# Shaping a minibinder for a ClbS/DfsB family protein

The target is a ClbS/DfsB family four-helix bundle protein from the Terrabacteria group. Its binding site spans helices and loops, where aromatic side chains lie beside histidines, basic residues and exposed backbone.

Target sequence: MPRATNKKDLLLDAKTNYQKLMELVESFSPEEQEGTFPFEDRDRNIRDVLVHLHEWHNMMERWYREGCIESKTPVIPREGYNWKTTAAMNKMIWEMYQDVSLTNAKQLLAESHQKMIDIIESHTNEELYERGYYKWTKTTTLGQYFVGSTASHYDWAMKKIKKYRKAIK

Starting binder, 79 residues: SEEEYEEKLEELFDRIEEEYDEEAMSRVIRNLKRLGLDELADEVRAVKEQGDDLSDSEFALFIMDLRAAVREALRAQRQ

Predicted complex (target, then binder):
């Protein structure tokens, strides 16, 4: 999907894709929402997809806090991992949430999504989209990191859940 | 030429940041090797090999970090 290049579009895309994602989830019957995906994937069900998005919100919030508030260089993606080991990190995240119900997963995602929106709203277009405004974002922008944790990631989630819909209909 | 490879890399980075493209990732690897940036090319290969265990959005974040590293490495080569 096209990535937002300004604050207004970032907010619109994040809110729109979150709404579409949750509408898609709620379009399944209660039994289908709890169902296991009939294809191979790290994520075994809808709950796994939602908590994956939630934990990446937590990571984004830490990058933001360390990089923008504390003026440090955050460890990206996460302490103990690098881009070459991101699959292992994602498996560890999957393991973290196996005792979380679907109902709680929806609540966690709603809360962390709103936190992403609140942070974005508290910043100016320049702070979000001027290259080099924050040192830790190097040659890109804070806004592009938020695209990655919101609209773009929700688009990925919807594609996986639509694959599930096709497989069971 | 070296300039040709750099221009191609920037085009490929733009494409991948908008939408994951496995062929484009493979071309990034080839261009990095042509520029003498073998360590970065090896990193791209390792990340690419993780496949569907990373979302399209996560690959885009890696590409954003990679672009910065490539620019720094090329600057260092010219010192």

All structures and binding outcomes here are computed predictions, not laboratory measurements. Each variant is built from the best design so far, the incumbent, and compared with it. Residues belong to the binder unless marked as the target's.

## 1. Glu17Ile, Lys33Arg, Leu61Phe

Glu17 in helix 1 grazes target Arg3, Lys33 in helix 2 has no lasting contact, and Leu61 in helix 4 rests against target Trp63, Trp83 and Tyr145.

By the model, the variant is far less likely to bind. It has no reliable placement, so contacts cannot identify the cause.

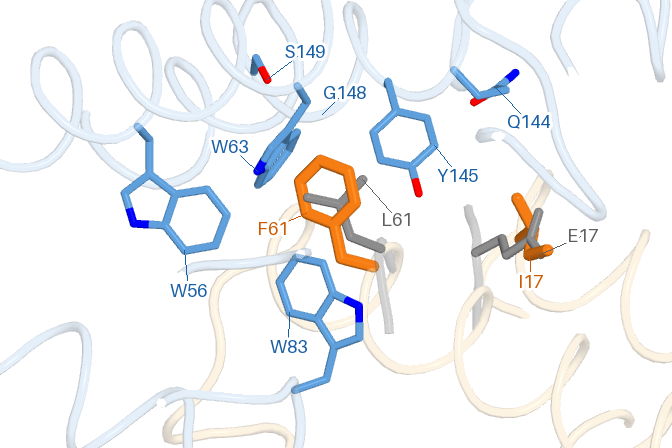
Leu61Phe and Glu17Ile, with old side chains gray, new ones orange, and target residues including Trp63, Trp83 and Tyr145 blue. Throughout, dashed lines are the polar contacts of just the one model drawn; only those that persist from model to model count as bonds in the text.

## 2. Gln50Asn, Asp53Asn, Asp56Ala

Gln50 in helix 3 hydrogen-bonds to the backbone of target Trp83, Lys84, Thr86 and Ala87. The loop backbone at Asp53 bonds to target Arg42 and Asn90, while Asp56 in helix 4 forms a salt bridge with target Lys159.

Predicted binding becomes much less likely, and no dependable complex emerges. Shortening the amide may put its partners out of reach, and removing two negative charges may hurt near basic residues.

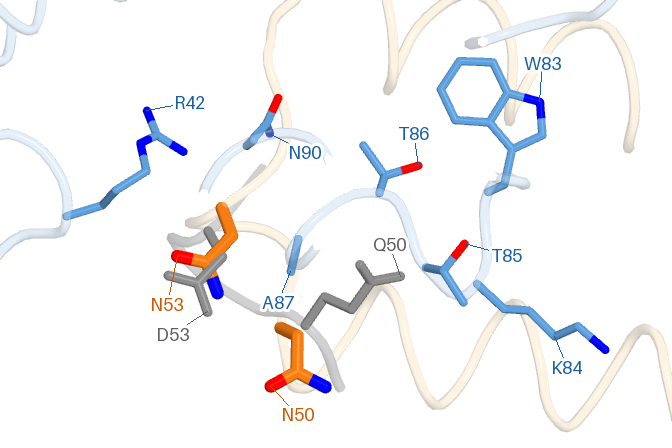
Gln50Asn and Asp53Asn, laid onto the earlier pose, with target Arg42, Trp83, Lys84 and Asn90.

## 3. Glu17Ile, Leu61Phe, Gln77Arg

The mutations beside target Arg3 and the aromatic cluster return, joined by one at Gln77, a helix 4 residue without a steady partner.

The model finds this variant more likely to bind, and it becomes the incumbent. Ile17 packs against target Arg3. Phe61 keeps leucine's partners and adds target Trp56 and Gly148, suggesting that its ring fills the aromatic pocket better. Variant 1 shares both mutations, however, and differs only at positions 33 and 77, a contrast the contacts do not explain.

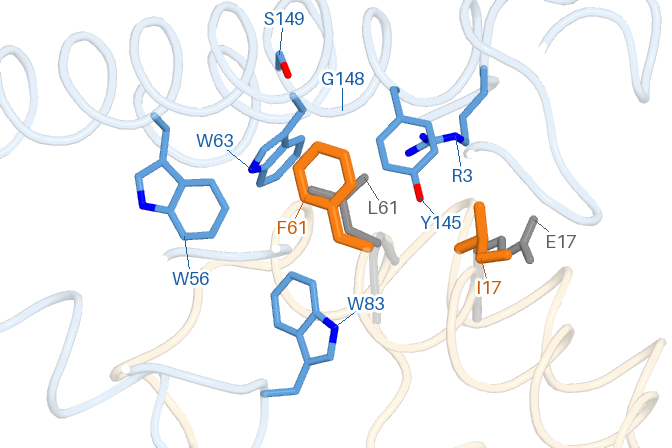
Leu61Phe and Glu17Ile with target Arg3, Trp56, Trp63, Trp83 and Tyr145.

## 4. Glu18Asp, Ser57Phe, Phe61Leu

Glu18 in helix 1 shares a backbone hydrogen bond with target Met1. Ser57 in helix 4 bonds to target Ser152 and the backbone of target Gly148, one turn from Phe61 in the pocket.

This combination is computed to be far less likely to bind and has no trustworthy pose. A ring at 57 cannot make serine's bonds and probably crowds the target helix, although the other mutations may contribute.

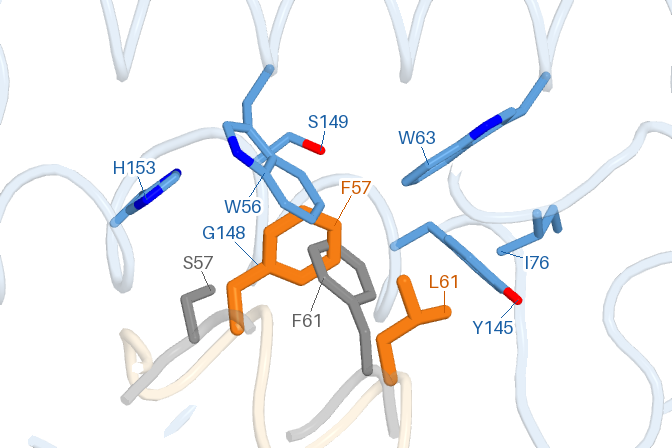
Phe61Leu and Ser57Phe with target Trp56, Tyr145, Gly148 and His153.

## 5. Ala46Trp, Leu54Ala

Ala46 in helix 3 touches target Lys84, and the loop residue Leu54 covers target Thr86 and Ala87.

Binding is less likely, by the model. Trp46 gains no new partner, Ala54 loses contact, and Val47 leaves target Trp83 and Lys84. Lost packing apparently outweighs a new salt bridge from Glu43 to target Lys84.

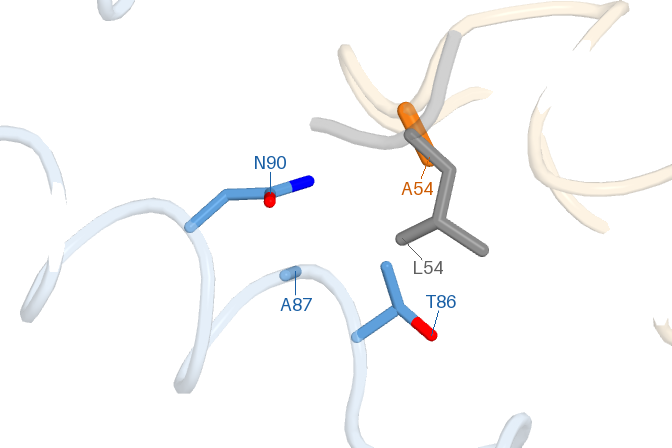
Leu54Ala with target Thr86, Ala87 and Asn90.

## 6. Arg27Glu, Gly36Glu

Neither Arg27 in helix 2 nor Gly36 in a loop consistently touches the target.

The variant is predicted to be more likely to bind, and both mutations are carried forward. The new glutamates also lack steady partners, although Glu18 now packs against target Met1 and Pro2. Added negative charge might complement the site's basic residues, but no direct contact accounts for the gain.

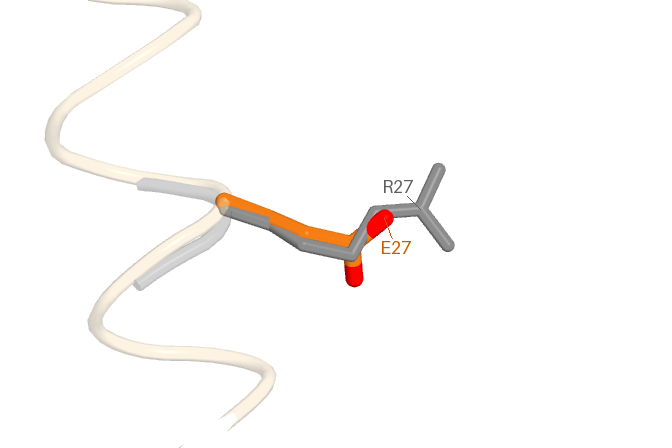
Arg27Glu, with no target residue close enough to draw.

## 7. Phe62Leu, Asp65Pro

Both helix 4 residues engage target Trp83, Phe62 by packing and Asp65 through a hydrogen bond.

The modelled likelihood of binding falls sharply, with no convincing placement. Proline lacks a backbone amide hydrogen and may distort the helix, besides removing the tryptophan's bonding partner.

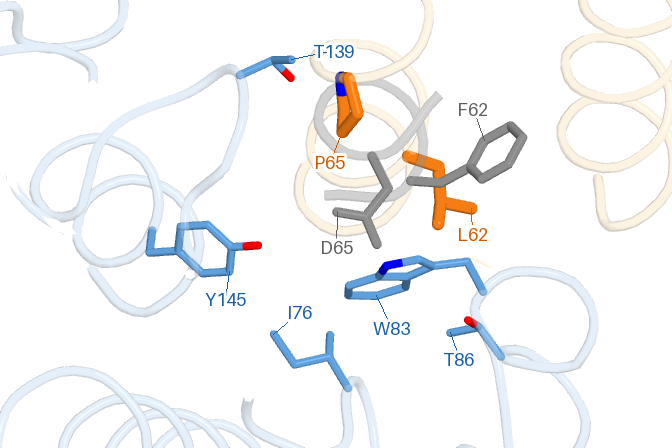
Asp65Pro and Phe62Leu with target Ile76, Trp83 and Tyr145.

## 8. Ser55Pro, Phe62Tyr, Asp65Asn

Ser55, in the loop before helix 4, hydrogen-bonds to target His153 and lies against target Trp156. Phe62 and Asp65 hold target Trp83.

The model rates binding far less likely. The replacements still touch these partners, but the hydrogen bonds from 55 and 65 disappear, and Glu18 releases the target's N-terminus. Packing alone seems a poor substitute for those bonds.

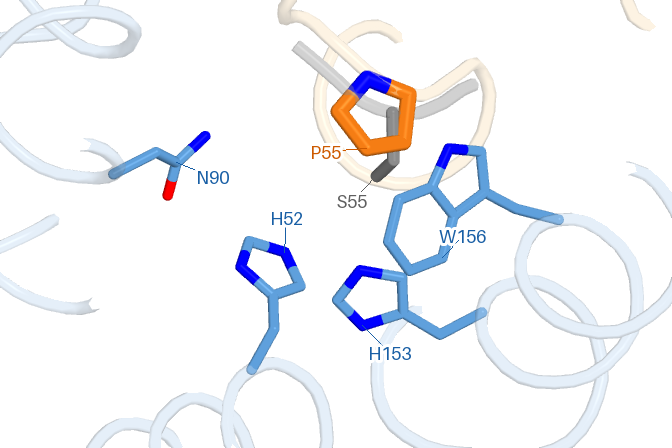
Ser55Pro with target His52, Asn90, His153 and Trp156.

## 9. Asp56Ile, Met64His, Arg67Val

Along helix 4, Asp56 pairs with target Lys159, Met64 lies against target Thr140 and Tyr145, and Arg67 skims target Thr139.

This variant is much less likely to bind in the prediction. Ile56 only brushes target Trp156, and His64 loses target Tyr145. Target Thr139 gains a bond to the His64 backbone and packing from Val67, while Asp65 pairs with target Lys138. These gains may not repay the lost salt bridge and nonpolar packing.

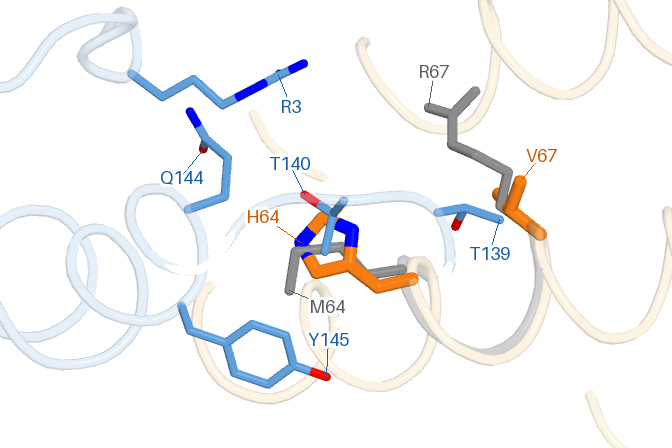
Met64His and Arg67Val with target Thr139, Thr140 and Tyr145.

## 10. Gln50Trp, Leu54Ile, Ala68Thr

Gln50 bonds to the target backbone around Lys84, Leu54 meets target Thr86, and Ala68 in helix 4 touches target Lys138.

By the model, binding becomes far less likely. Trp50 merely grazes target Lys84 and Ile54 disengages, although Thr68 adds a hydrogen bond to target Thr139. Losing glutamine's network is a plausible cause, consistent with variant 2.

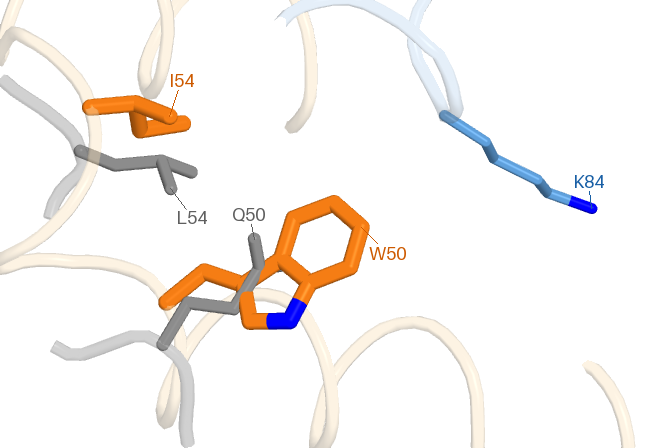
Gln50Trp and Leu54Ile near target Lys84, with the old binder laid onto the new pose.

## 11. Leu9Phe, Glu18Asp

In helix 1, Leu9 has no regular target partner, whereas Glu18 holds target Met1 and Pro2.

The pair lowers the computed likelihood of binding. Asp18 only skims target Met1 and Arg3, and the Ile17 backbone loses its bond to target Arg3. The shorter acid may support the target's N-terminus less well, though Phe9 could act indirectly.

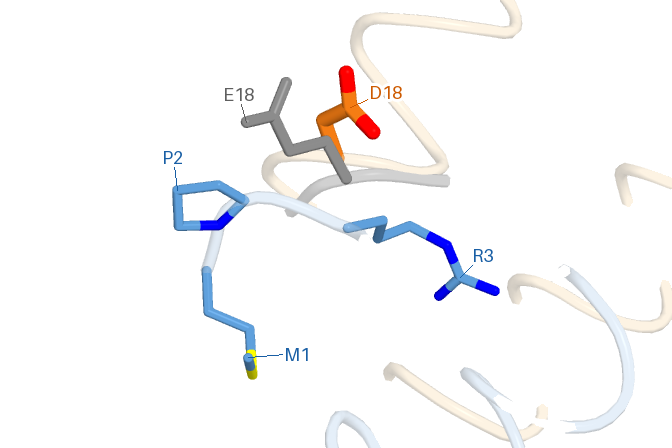
Glu18Asp with target Met1, Pro2 and Arg3.

## 12. Glu58Met, Ala60Ser, Arg67Leu

Glu58 in helix 4 hydrogen-bonds to target His52, Asn90 and His153. Ala60 and Arg67 lightly touch target Arg3 and Thr139, respectively.

The result is far less likely to bind, according to the model. Ser60 bonds to target Arg3 and Leu67 remains peripheral. Met58 packs against target Trp56 and Asn90 without hydrogen bonds, probably leaving this polar cluster unsatisfied.

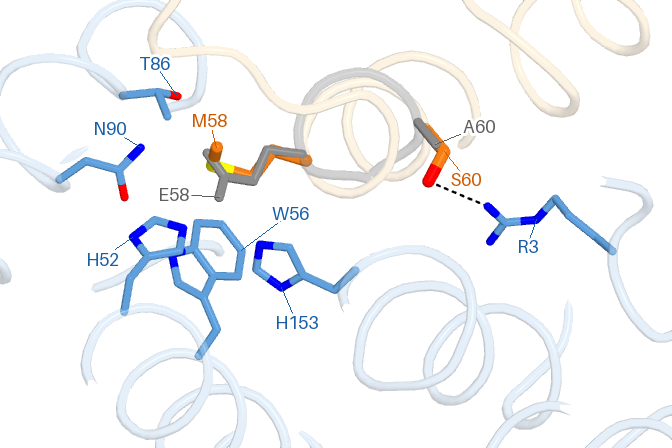
Glu58Met and Ala60Ser with target Arg3, His52, Asn90 and His153.

## 13. Ser55Leu, Asp65Trp

Ser55 and Asp65 supply hydrogen bonds to target His153 and Trp83, respectively.

Predicted binding is much less likely. Leu55 loses contact, Trp65 simply leans on target Trp83, and Asp53 loses its backbone bond to target Arg42. As in variant 8, specific polar pairing appears to matter more than bulk.

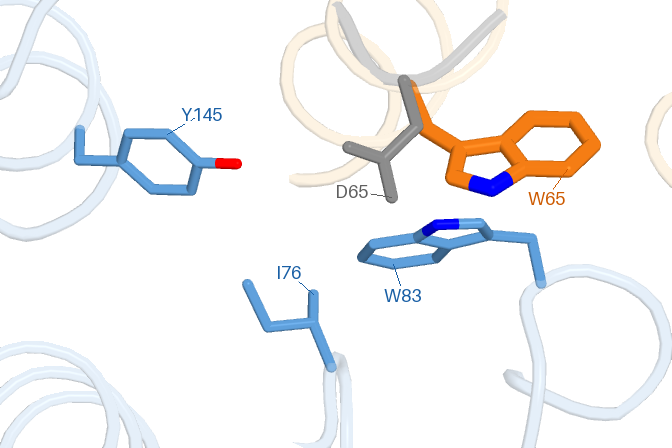
Asp65Trp with target Ile76, Trp83 and Tyr145.

## 14. Arg15Glu, Met64Phe

Arg15 in helix 1 makes no persistent contact, while Met64 sits against target Thr140 and Tyr145.

The model finds binding about equally likely, so the incumbent stays. Glu15 remains unengaged, and Phe64 keeps methionine's partners while adding target Gln144. This surface seems to tolerate either hydrophobic side chain.

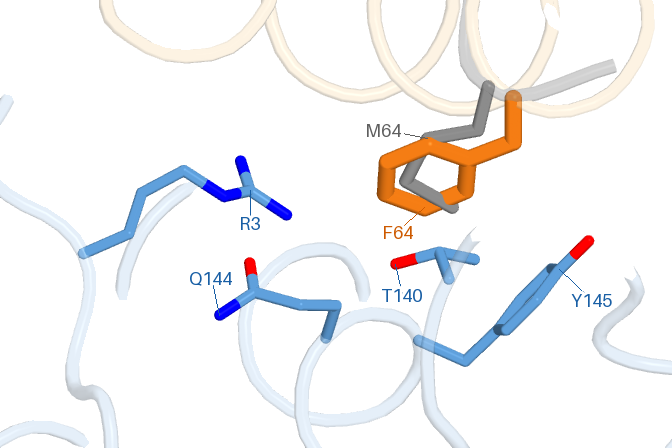
Met64Phe with target Thr140, Gln144 and Tyr145.

## 15. Glu11Val, Met64Phe, Arg71Lys

Glu11 in helix 1 lacks a steady partner. In helix 4, Met64 meets target Thr140 and Tyr145, and Arg71 touches target Thr139.

The predicted likelihood of binding is essentially unchanged, and the incumbent is retained. Val11 stays unengaged, Lys71 preserves arginine's contact, and Phe64 again reaches target Gln144, suggesting that extra contact need not bring a benefit.

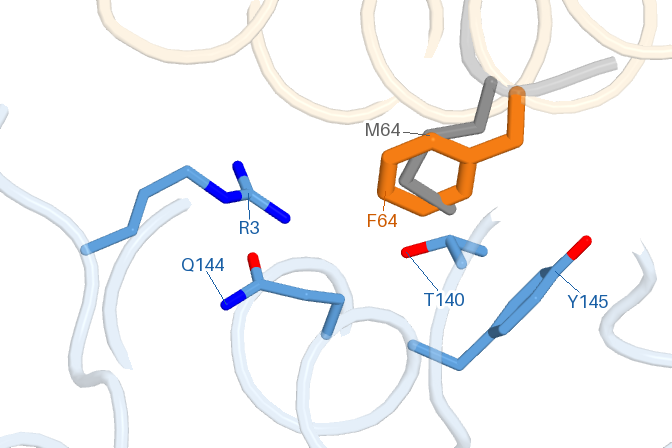
Met64Phe with target Arg3, Thr140, Gln144 and Tyr145.

## What the target favors

The best design is variant 6, carrying Glu17Ile, Arg27Glu, Gly36Glu, Leu61Phe and Gln77Arg. By the model, it is far more likely to bind than the starting binder.

Final sequence: SEEEYEEKLEELFDRIIEEYDEEAMSEVIRNLKRLELDELADEVRAVKEQGDDLSDSEFAFFIMDLRAAVREALRARRQ

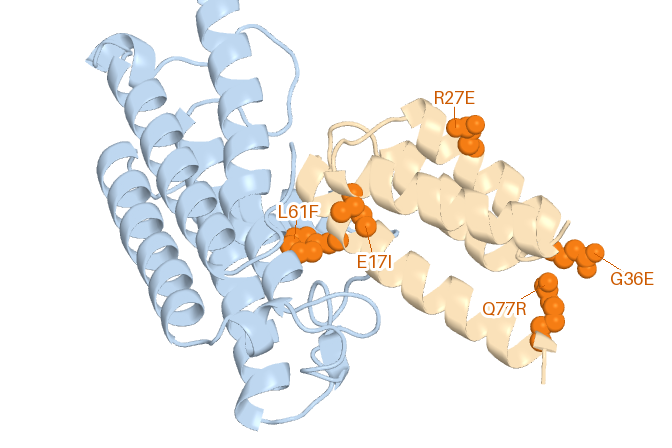
The final complex, with the target pale blue, the binder pale orange, and side chains that differ from the start as orange spheres.

Because every variant combines mutations, preferences at single positions remain inferences. The predictions favor phenylalanine at 61 in the aromatic pocket, supported by hydrophobic packing from Val47, Leu54 and Phe62, with methionine or phenylalanine at 64. Ile17 and Glu18 hold the target's N-terminus, and added negative charge outside the interface may help.

They also favor closely matched polar groups: glutamine at 50 for the target backbone, small hydroxyl side chains at 55 and 57, and acids at 56, 58 and 65 for target Lys159, the target histidines and target Trp83, respectively. The changes to avoid, by the model, are trading these groups for bulky or nonpolar ones, shortening the side chains at 18, 50 or 54, and placing proline within helix 4.